An arginine projects from a helical face of the target, a DUF488 family protein from the Terrabacteria group, near a cluster of leucines and two acidic side chains. The binder is an antibody Fv directed at this face.

Target sequence: MTSTQVRVQRVYDTRRADGGARVLVDRVWPRGISKKDLHLDDWNSDVAPSSGLRKWYGHDPGKFAEFRRRYHAELREPNARQALERLLDQARDGVLVLLTATKDVEHSHAAVLADLLQR

Starting design: VH: EVQLVQSGAEVKKPGSSVKVSCKASGGKFRFHFFSWVRQAPGQGLEWMGGIFALIDFMNYAQKFQGRVTITADESTSTAYMELSSLRSEDTAVYYCARGSPSGGQSDDYLESWGQGTLVTVSS VL: NFMLTQPHSVSESPGKTVTISCTRSSGSISDNDFYWYQQRPGSAPTTVIYRNTNRASGVPDRFSGSIDSSSNSASLTISGLKTEDEADYYCQSFDSSTENPVFGGGTKLTVL

Structure prediction before any mutation:
């Protein structure tokens, strides 16, 4: 019996959460962090929003609702859908930590993923 | 244990529609792909389509495109298949089946099956 | 698009071994995994083998699956046949281009 707990954490936060799979969900590798310094189990770039959607969004909180709708549509495309299913597999052990470089975590694609997976 | 319980047998006239339900227990309904597979009398298994409720993704076999509509109600953990413009050759047992909880759809198998729903289309 | 071809029927005596083949018509057998289902008369199918060789929960170890690249086929082998094994058996694979499951035509196993 498992209940999935999904957490979102910035890659720049100093304290690593214990337990669970740690998966980077950004399309581009975070600036200023080497792979040795960032302990992660997977880099799932295919689940991230397209470059076009990211550029359109520009992390504008006023656009977040529309961003969520467009991002959900992108998740139905074959490559993104397969990447999402891989995240589901990684969440089997009850804890999944989604890592992102995004400053405003509450209005990030990682928050959209966490809400989708937690429900 | 996962159980898939389907609605009861139906007798339909040509030209009408049928909607079959499949209630799932066990596991997270929205995390699984649910398929509909039919079997005409004396014939083999034929995949019709399915739904992945997590992302509202539906895929249909080309043969049924335009006549089949597959939906899901997450609050009741129930998948539905509606087949329209019924003909006598649509007489079959209709099964729902749940896929594996992991991996891509390309590698999923039909892990659990419902008991089947006989739909008879009489002329 | 490809087809999966199974013999229409096979029969064998209790205690013996039977092999049911499933041949892929085009492309390589290794492109996608194979699955086997058992369907007893009047019942829904149940899974016997998943991902080529793995037995589903509760399936006796006398059931086994295999792949033969030279004949481009998958096989279900049942040793120590019992009368309860009398059923229809379906293989299944996946067509990645359409994202559709593909079933074989089914094989009726008779245990004489």
């Amino acid at each position: 019996m498992t209940s999935t707990q999904v957490r979102v954490q910035r890659v720049y936060d100093t304290r690593r959460a214990d337990g669970g799979a740690r998966v980077l969900v950004d399309r581009v590798w975070p600036r200023g962090i080497s792979k040795k310094d960032l302990h992660l189990d997977d880099w799932n770039s295919d689940v991230a929003p397209s470059s076009g959607l990211r550029k359109w969004y520009g992390h504008d909180p006023g656009k977040f609702a529309e961003f969520r709708r467009r991002y959900h549509a992108e998740l139905r495309e074959p490559n993104a859908r397969q990447a999402l299913e891989r995240l589901l597999d990684q969440a089997r052990d009850g804890v999944l930590v989604l890592l992102t470089a995004t400053k405003d975590v509450e209005h990030s694609h990682a928050a959209v993923l966490a809400d989708l997976l937690q429900r | 244990e996962v159980q898939l319980v389907q609605s009861g047998a139906e007798v339909k006239k040509p030209g009408s529609s049928v909607k079959v339900s499949c209630k799932a227990s066990g596991g997270k309904f929205r995390f699984h792909f649910f398929s509909w597979v039919r079997q005409a009398p004396g014939q083999g298994l034929e995949w019709m389509g399915g739904i992945f409720a997590l992302i509202d993704f539906m895929n249909y076999a080309q043969k049924f495109q335009g006549r089949v509509t597959i939906t899901a109600d997450e609050s009741t953990s129930t998948a539905y298949m509606e087949l329209s413009s019924l003909r006598s050759e649509d007489t079959a047992v209709y099964y729902c089946a749940r896929g594996s909880p992991s991996g891509g759809q390309s590698d999923d198998y039909l892990e659990s099956w419902g008991q089947g729903t006989l739909v008879t289309v009489s002329s | 698009n490809f087809m999966l071809t199974q013999p229409h029927s096979v029969s064998e005596s209790p205690g013996k071994t039977v092999t049911i083949s499933c041949t892929r018509s085009s492309g390589s057998i290794s492109d996608n995994d194979f699955y086997w289902y058992q369907q007893r008369p009047g019942s829904a199918p149940t899974t016997v083998i998943y991902r080529n060789t793995n037995r589903a929960s509760g399936v006796p170890d006398r059931f086994s699956g295999s792949i033969d690249s030279s004949s481009n086929s998958a096989s279900l082998t049942i040793s120590g046949l019992k009368t309860e094994d009398e059923a229809d058996y379906y293989c299944q694979s996946f067509d990645s281009s359409t994202e559709n499951p593909v079933f074989g035509g089914g094989t009726k196993l008779t245990v004489l």

Residues are numbered sequentially along each chain, not by an antibody convention. All structures and effects on binding are computed rather than measured, and may be mistaken.

At the start, heavy-chain F52, I55 and F57 contact the arginine, target R81, and light-chain E99 forms a salt bridge with it. Heavy-chain F31 and L54 lie against the target leucines.

## Trial 1: heavy-chain F31->Y + P101->S

Heavy-chain F31 rests on target L88, while heavy-chain P101 grazes target R92. The pair of changes is predicted to be beneficial and is carried forward. Y31 keeps the L88 contact and hydrogen-bonds to the target L117 backbone. S101 hydrogen-bonds to target E85, which loses its contact with heavy-chain F52. Either new bond could account for the gain.

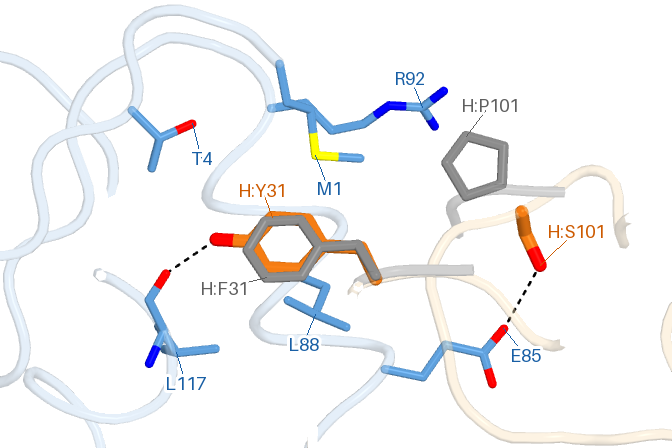
Heavy-chain F31->Y + P101->S, with old side chains in gray, new ones in orange and target residues, including E85, L88, R92 and L117, in blue. Only one of the repeated predictions is pictured each time, with dashes for its possible hydrogen bonds; the text goes by what most predictions agree on, which may be fewer bonds.

## Trial 2: heavy-chain G103->L

Heavy-chain G103, in CDR-H3, makes only marginal contact with target E85 and L88. Leucine is expected to reduce affinity sharply relative to the best design so far and is dropped. The variant cannot be placed reliably on the target, perhaps because the loop has no room for a large side chain here.

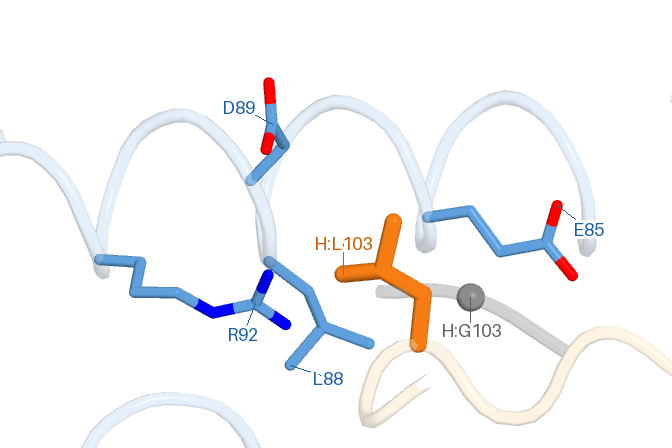
Heavy-chain G103->L with target E85, L88, D89 and R92.

## Trial 3: light-chain E99->G

This change removes the light-chain carboxylate that pairs with target R81. It is predicted to be strongly deleterious and is not kept. No dependable binding mode emerges, which suggests that the salt bridge helps position the Fv.

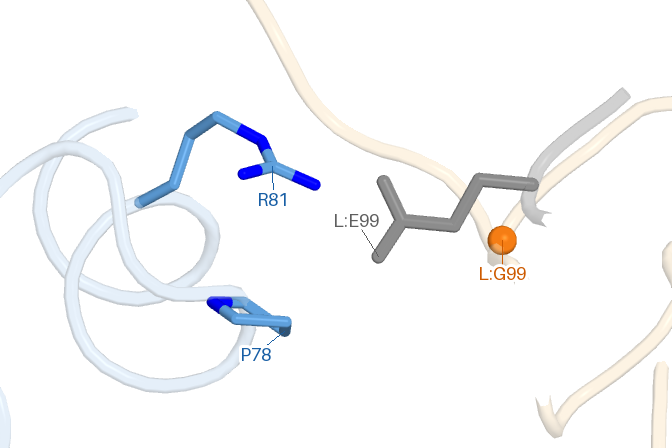
Light-chain E99->G with target P78 and R81.

## Trial 4: light-chain E99->D

Aspartate keeps the charge facing target R81 but shortens the side chain by one methylene. The change is predicted to destabilize the complex greatly, so E99 stays. The variant's placement is uncertain; charge is probably insufficient without the reach of glutamate.

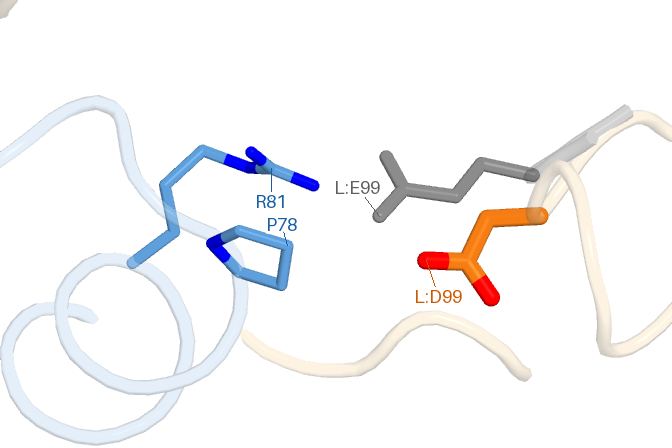
Light-chain E99->D, overlaid on the earlier design's pose, with target P78 and R81.

## Trial 5: heavy-chain L54->W + D56->G

Heavy-chain L54 sits among target L84, L88 and L116, and heavy-chain D56 brushes target R76. Together the changes are expected to reduce affinity severely, and both are discarded. The complex is no longer well defined. Tryptophan may overfill the leucine patch, or glycine may loosen CDR-H2.

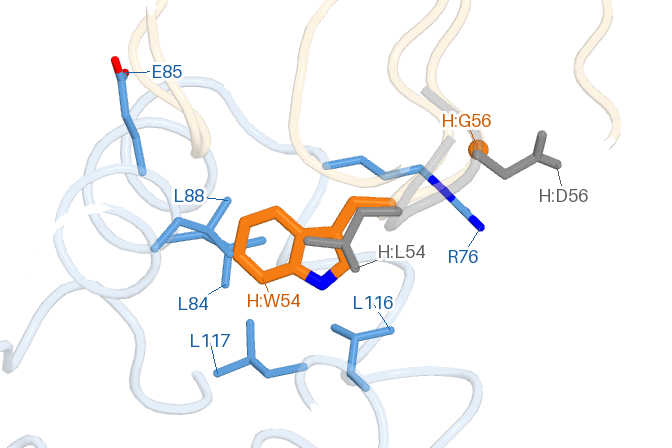
Heavy-chain L54->W + D56->G, overlaid on the earlier design's pose, with target R76, L84, L88 and L116.

## Trial 6: heavy-chain G103->Y

An aromatic ring replaces the glycine that skims target E85 and L88. The effect is predicted to be highly deleterious, and G103 remains. As with leucine, no reliable arrangement is found, consistent with tight space or a backbone shape that requires glycine.

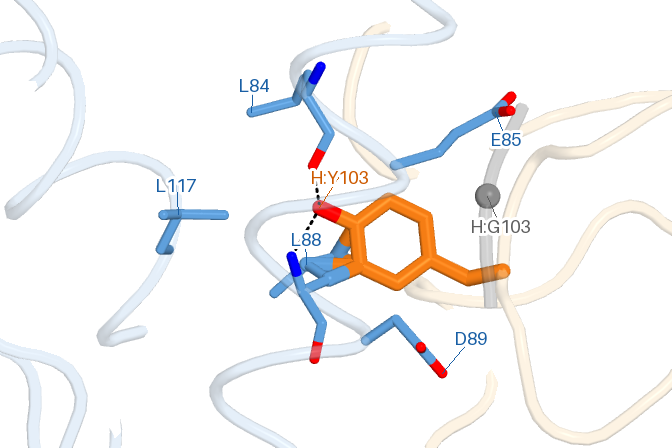
Heavy-chain G103->Y with target L84, E85, L88, D89 and L117.

## Trial 7: light-chain E99->W

The glutamate paired with target R81 becomes tryptophan, which can stack against arginine. This is predicted to destabilize the complex markedly and is rejected. The binding mode is unresolved, and the ring apparently cannot stand in for the salt bridge.

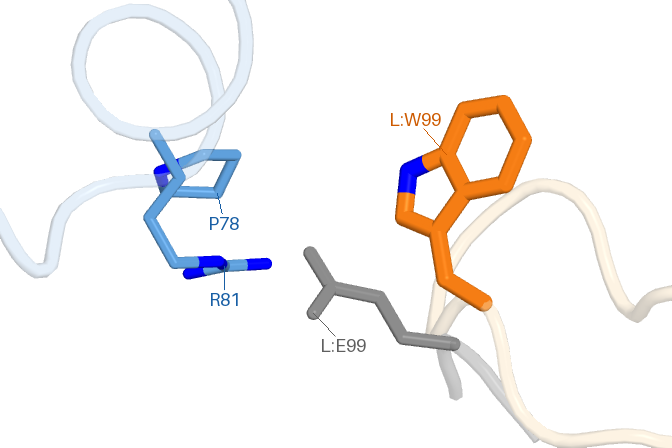
Light-chain E99->W, overlaid on the earlier design's pose, with target P78 and R81.

## Trial 8: heavy-chain S102->T

Heavy-chain S102, which lies against target L88, gains a methyl group. The change is predicted to be neutral, and the best design so far keeps serine. T102 hydrogen-bonds to target D89 in place of the L88 contact, and heavy-chain D56 gains a backbone hydrogen bond to target R76. The gains and the loss may cancel.

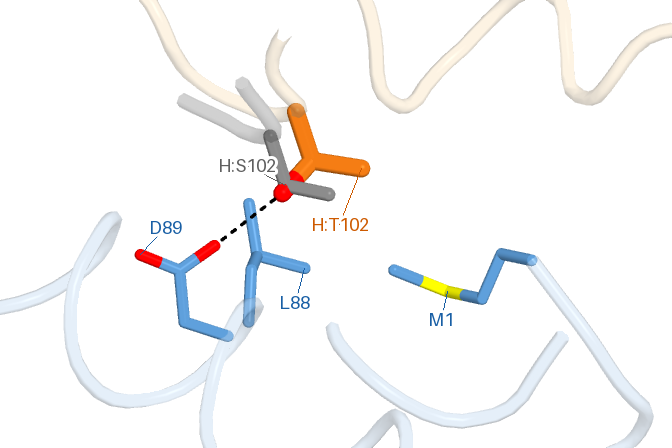
Heavy-chain S102->T with target M1, L88 and D89.

## Trial 9: heavy-chain F57->H

The ring of heavy-chain F57 lies against target R81. Histidine is expected to reduce affinity greatly and is not adopted. The Fv has no well-supported position, possibly because a smaller, more polar ring is a poorer partner for arginine.

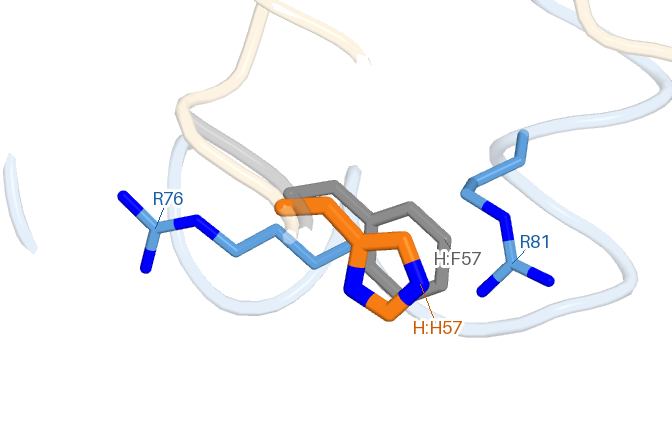
Heavy-chain F57->H, overlaid on the earlier design's pose, with target R76 and R81.

## Trial 10: heavy-chain L54->I

The leucine touching target L84, L88 and L116 becomes its beta-branched isomer. This is predicted to stabilize the complex and gives the best design so far. I54 retains L88 and L116 but not L84, while heavy-chain F52 regains contact with target R81, E85 and L88. A different shape at the same size may let this neighboring ring settle better.

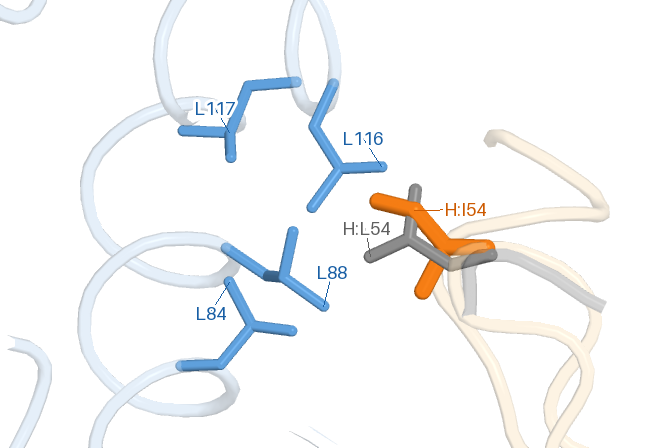
Heavy-chain L54->I with target L84, L88, L116 and L117.

## Trial 11: heavy-chain R30->G + S101->G

Heavy-chain R30 hydrogen-bonds to the backbone of target L116 and R119, and lies against R119 despite their like charges. Heavy-chain S101 now only grazes target D89 and R92. The double change is predicted to be deleterious and is set aside. G30 has no persistent contact, G101 just reaches R92, and heavy-chain I54 loses target L88. The missing hydrogen bonds are a plausible cause, although added flexibility at either position could contribute.

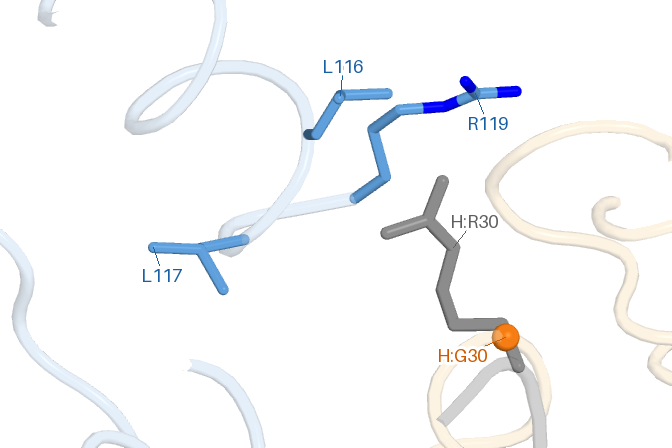
Heavy-chain R30->G with target L116, L117 and R119.

## Trial 12: heavy-chain F57->T

Heavy-chain F57 at this stage contacts both target R76 and R81. Threonine is predicted to be strongly deleterious, so phenylalanine stays. As with histidine, the placement is unreliable, suggesting that these arginines favor a broad, nonpolar ring.

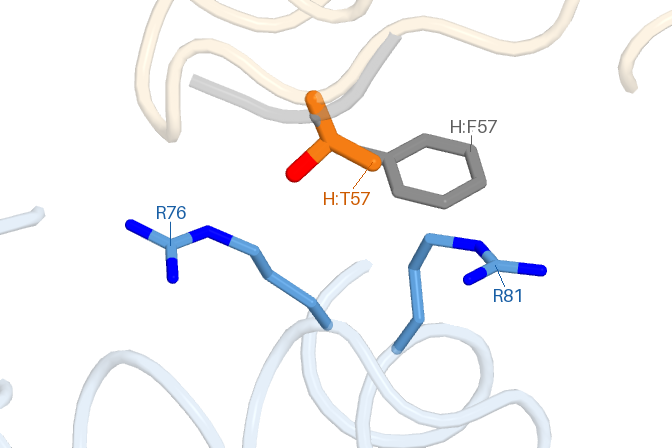
Heavy-chain F57->T, overlaid on the earlier design's pose, with target R76 and R81.

## Trial 13: heavy-chain D107->E

Heavy-chain D107 makes no lasting contact with the target. Lengthening it to glutamate is expected to enhance affinity, and the change joins the best design so far. E107 lies against target R81 and forms a salt bridge with it, probably because the extra methylene brings the charge within range. Heavy-chain S101 also gains a hydrogen bond to target D89, and heavy-chain Q105 a contact with target Q82.

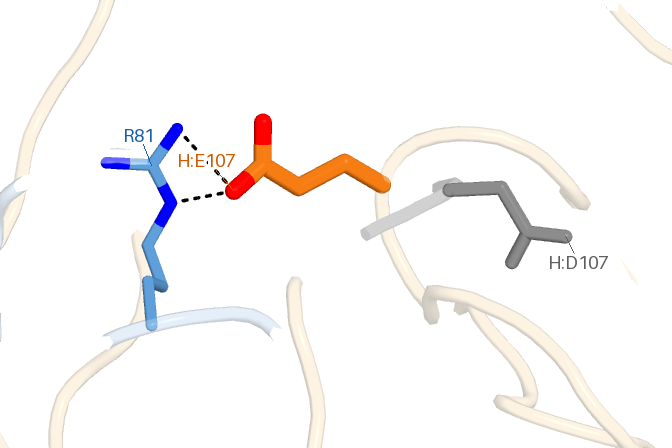
Heavy-chain D107->E with target R81, the old binder overlaid on the new pose.

## Trial 14: light-chain E99->M

Light-chain E99, now sharing target R81 with heavy-chain E107, becomes the similarly long but uncharged methionine. The change is predicted to destabilize the complex severely and is dropped. M99 only brushes target R81 and Q82. Heavy-chain S101 and Q105 lose their recently gained contacts, though heavy-chain S106 picks up Q82. The second salt bridge apparently does not make the first dispensable.

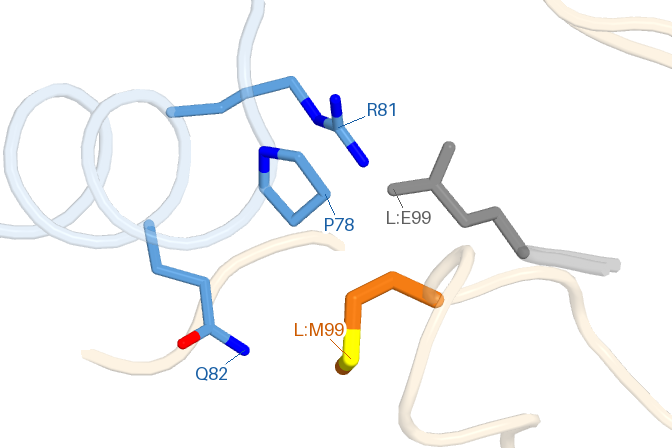
Light-chain E99->M with target P78, R81 and Q82.

## Trial 15: heavy-chain Q105->N + S106->Q

Heavy-chain Q105 rests on target Q82, and heavy-chain S106 makes backbone and side-chain hydrogen bonds to target E85. The changes are expected to reduce affinity sharply, and neither is kept. N105 grazes E85, Q106 has no consistent partner, and the heavy chain also loses its S101 hydrogen bond and E107 salt bridge. Either change may have displaced CDR-H3.

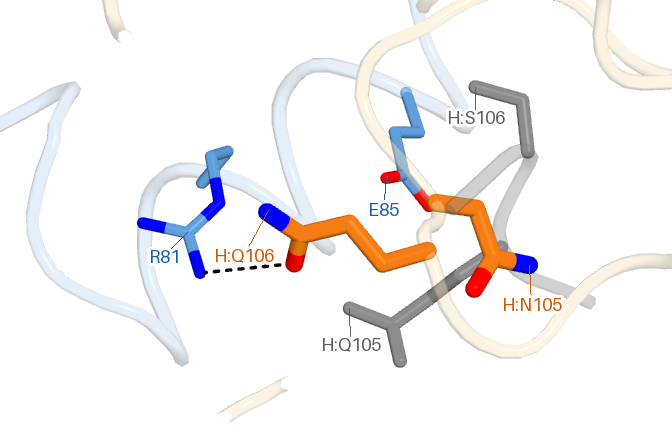
Heavy-chain Q105->N + S106->Q with target R81 and E85, the old binder overlaid on the new pose.

## Trial 16: heavy-chain G27->P + S101->Y

Heavy-chain G27 lightly touches target M1, and heavy-chain S101 hydrogen-bonds to target D89. The combination is predicted to be neutral and is not retained. P27 meets target T2, and Y101 spreads over target E85, L88, D89 and R92. The added packing may be offset by the lost hydrogen bond and by heavy-chain E107 approaching the like-charged target E85.

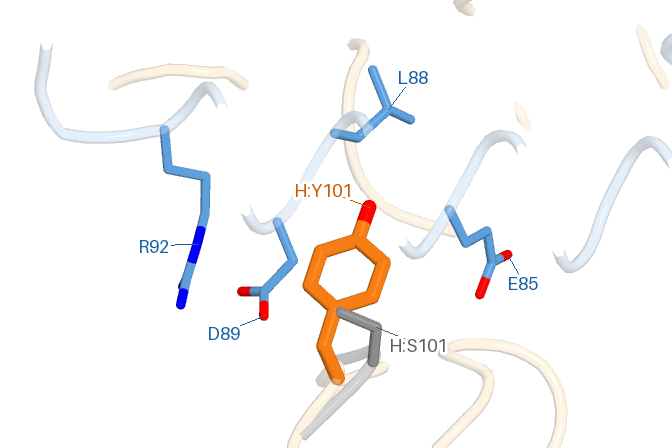
Heavy-chain S101->Y with target E85, L88, D89 and R92.

## The final design

The best design overall carries heavy-chain F31->Y + L54->I + P101->S + D107->E. Together these changes are predicted to be strongly beneficial relative to the start, and the interface is modelled with confidence.

Final design: VH: EVQLVQSGAEVKKPGSSVKVSCKASGGKFRYHFFSWVRQAPGQGLEWMGGIFAIIDFMNYAQKFQGRVTITADESTSTAYMELSSLRSEDTAVYYCARGSSSGGQSEDYLESWGQGTLVTVSS VL: NFMLTQPHSVSESPGKTVTISCTRSSGSISDNDFYWYQQRPGSAPTTVIYRNTNRASGVPDRFSGSIDSSSNSASLTISGLKTEDEADYYCQSFDSSTENPVFGGGTKLTVL

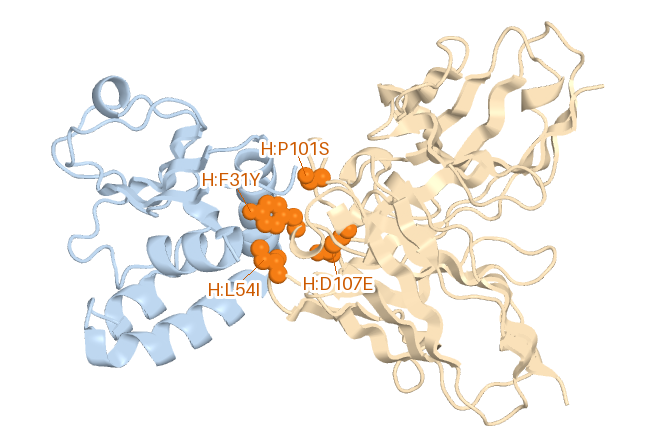
The whole final complex, with the target in pale blue, the binder in pale orange and side chains that differ from the start as orange spheres.

## What the predictions favor

Around target R81, the predictions favor glutamates at light-chain 99 and heavy-chain 107, with phenylalanine at heavy-chain 57. Aspartate appears too short at both acidic positions. The target leucine patch suits isoleucine at heavy-chain 54, alongside heavy-chain F52 and I55, which were never varied.

Hydrogen bonds complete the modelled interface: heavy-chain R30 and Y31 reach the backbone of target L116 and L117, and heavy-chain S101 and S106 reach target D89 and E85. These binder positions changed only in pairs, so their individual value is uncertain.

The predictions argue against bulk at heavy-chain 103, smaller polar residues at heavy-chain 57, and any loss of charge or reach at light-chain 99. They also disfavor the heavy-chain pairs L54->W + D56->G, Q105->N + S106->Q and, less strongly, R30->G + S101->G.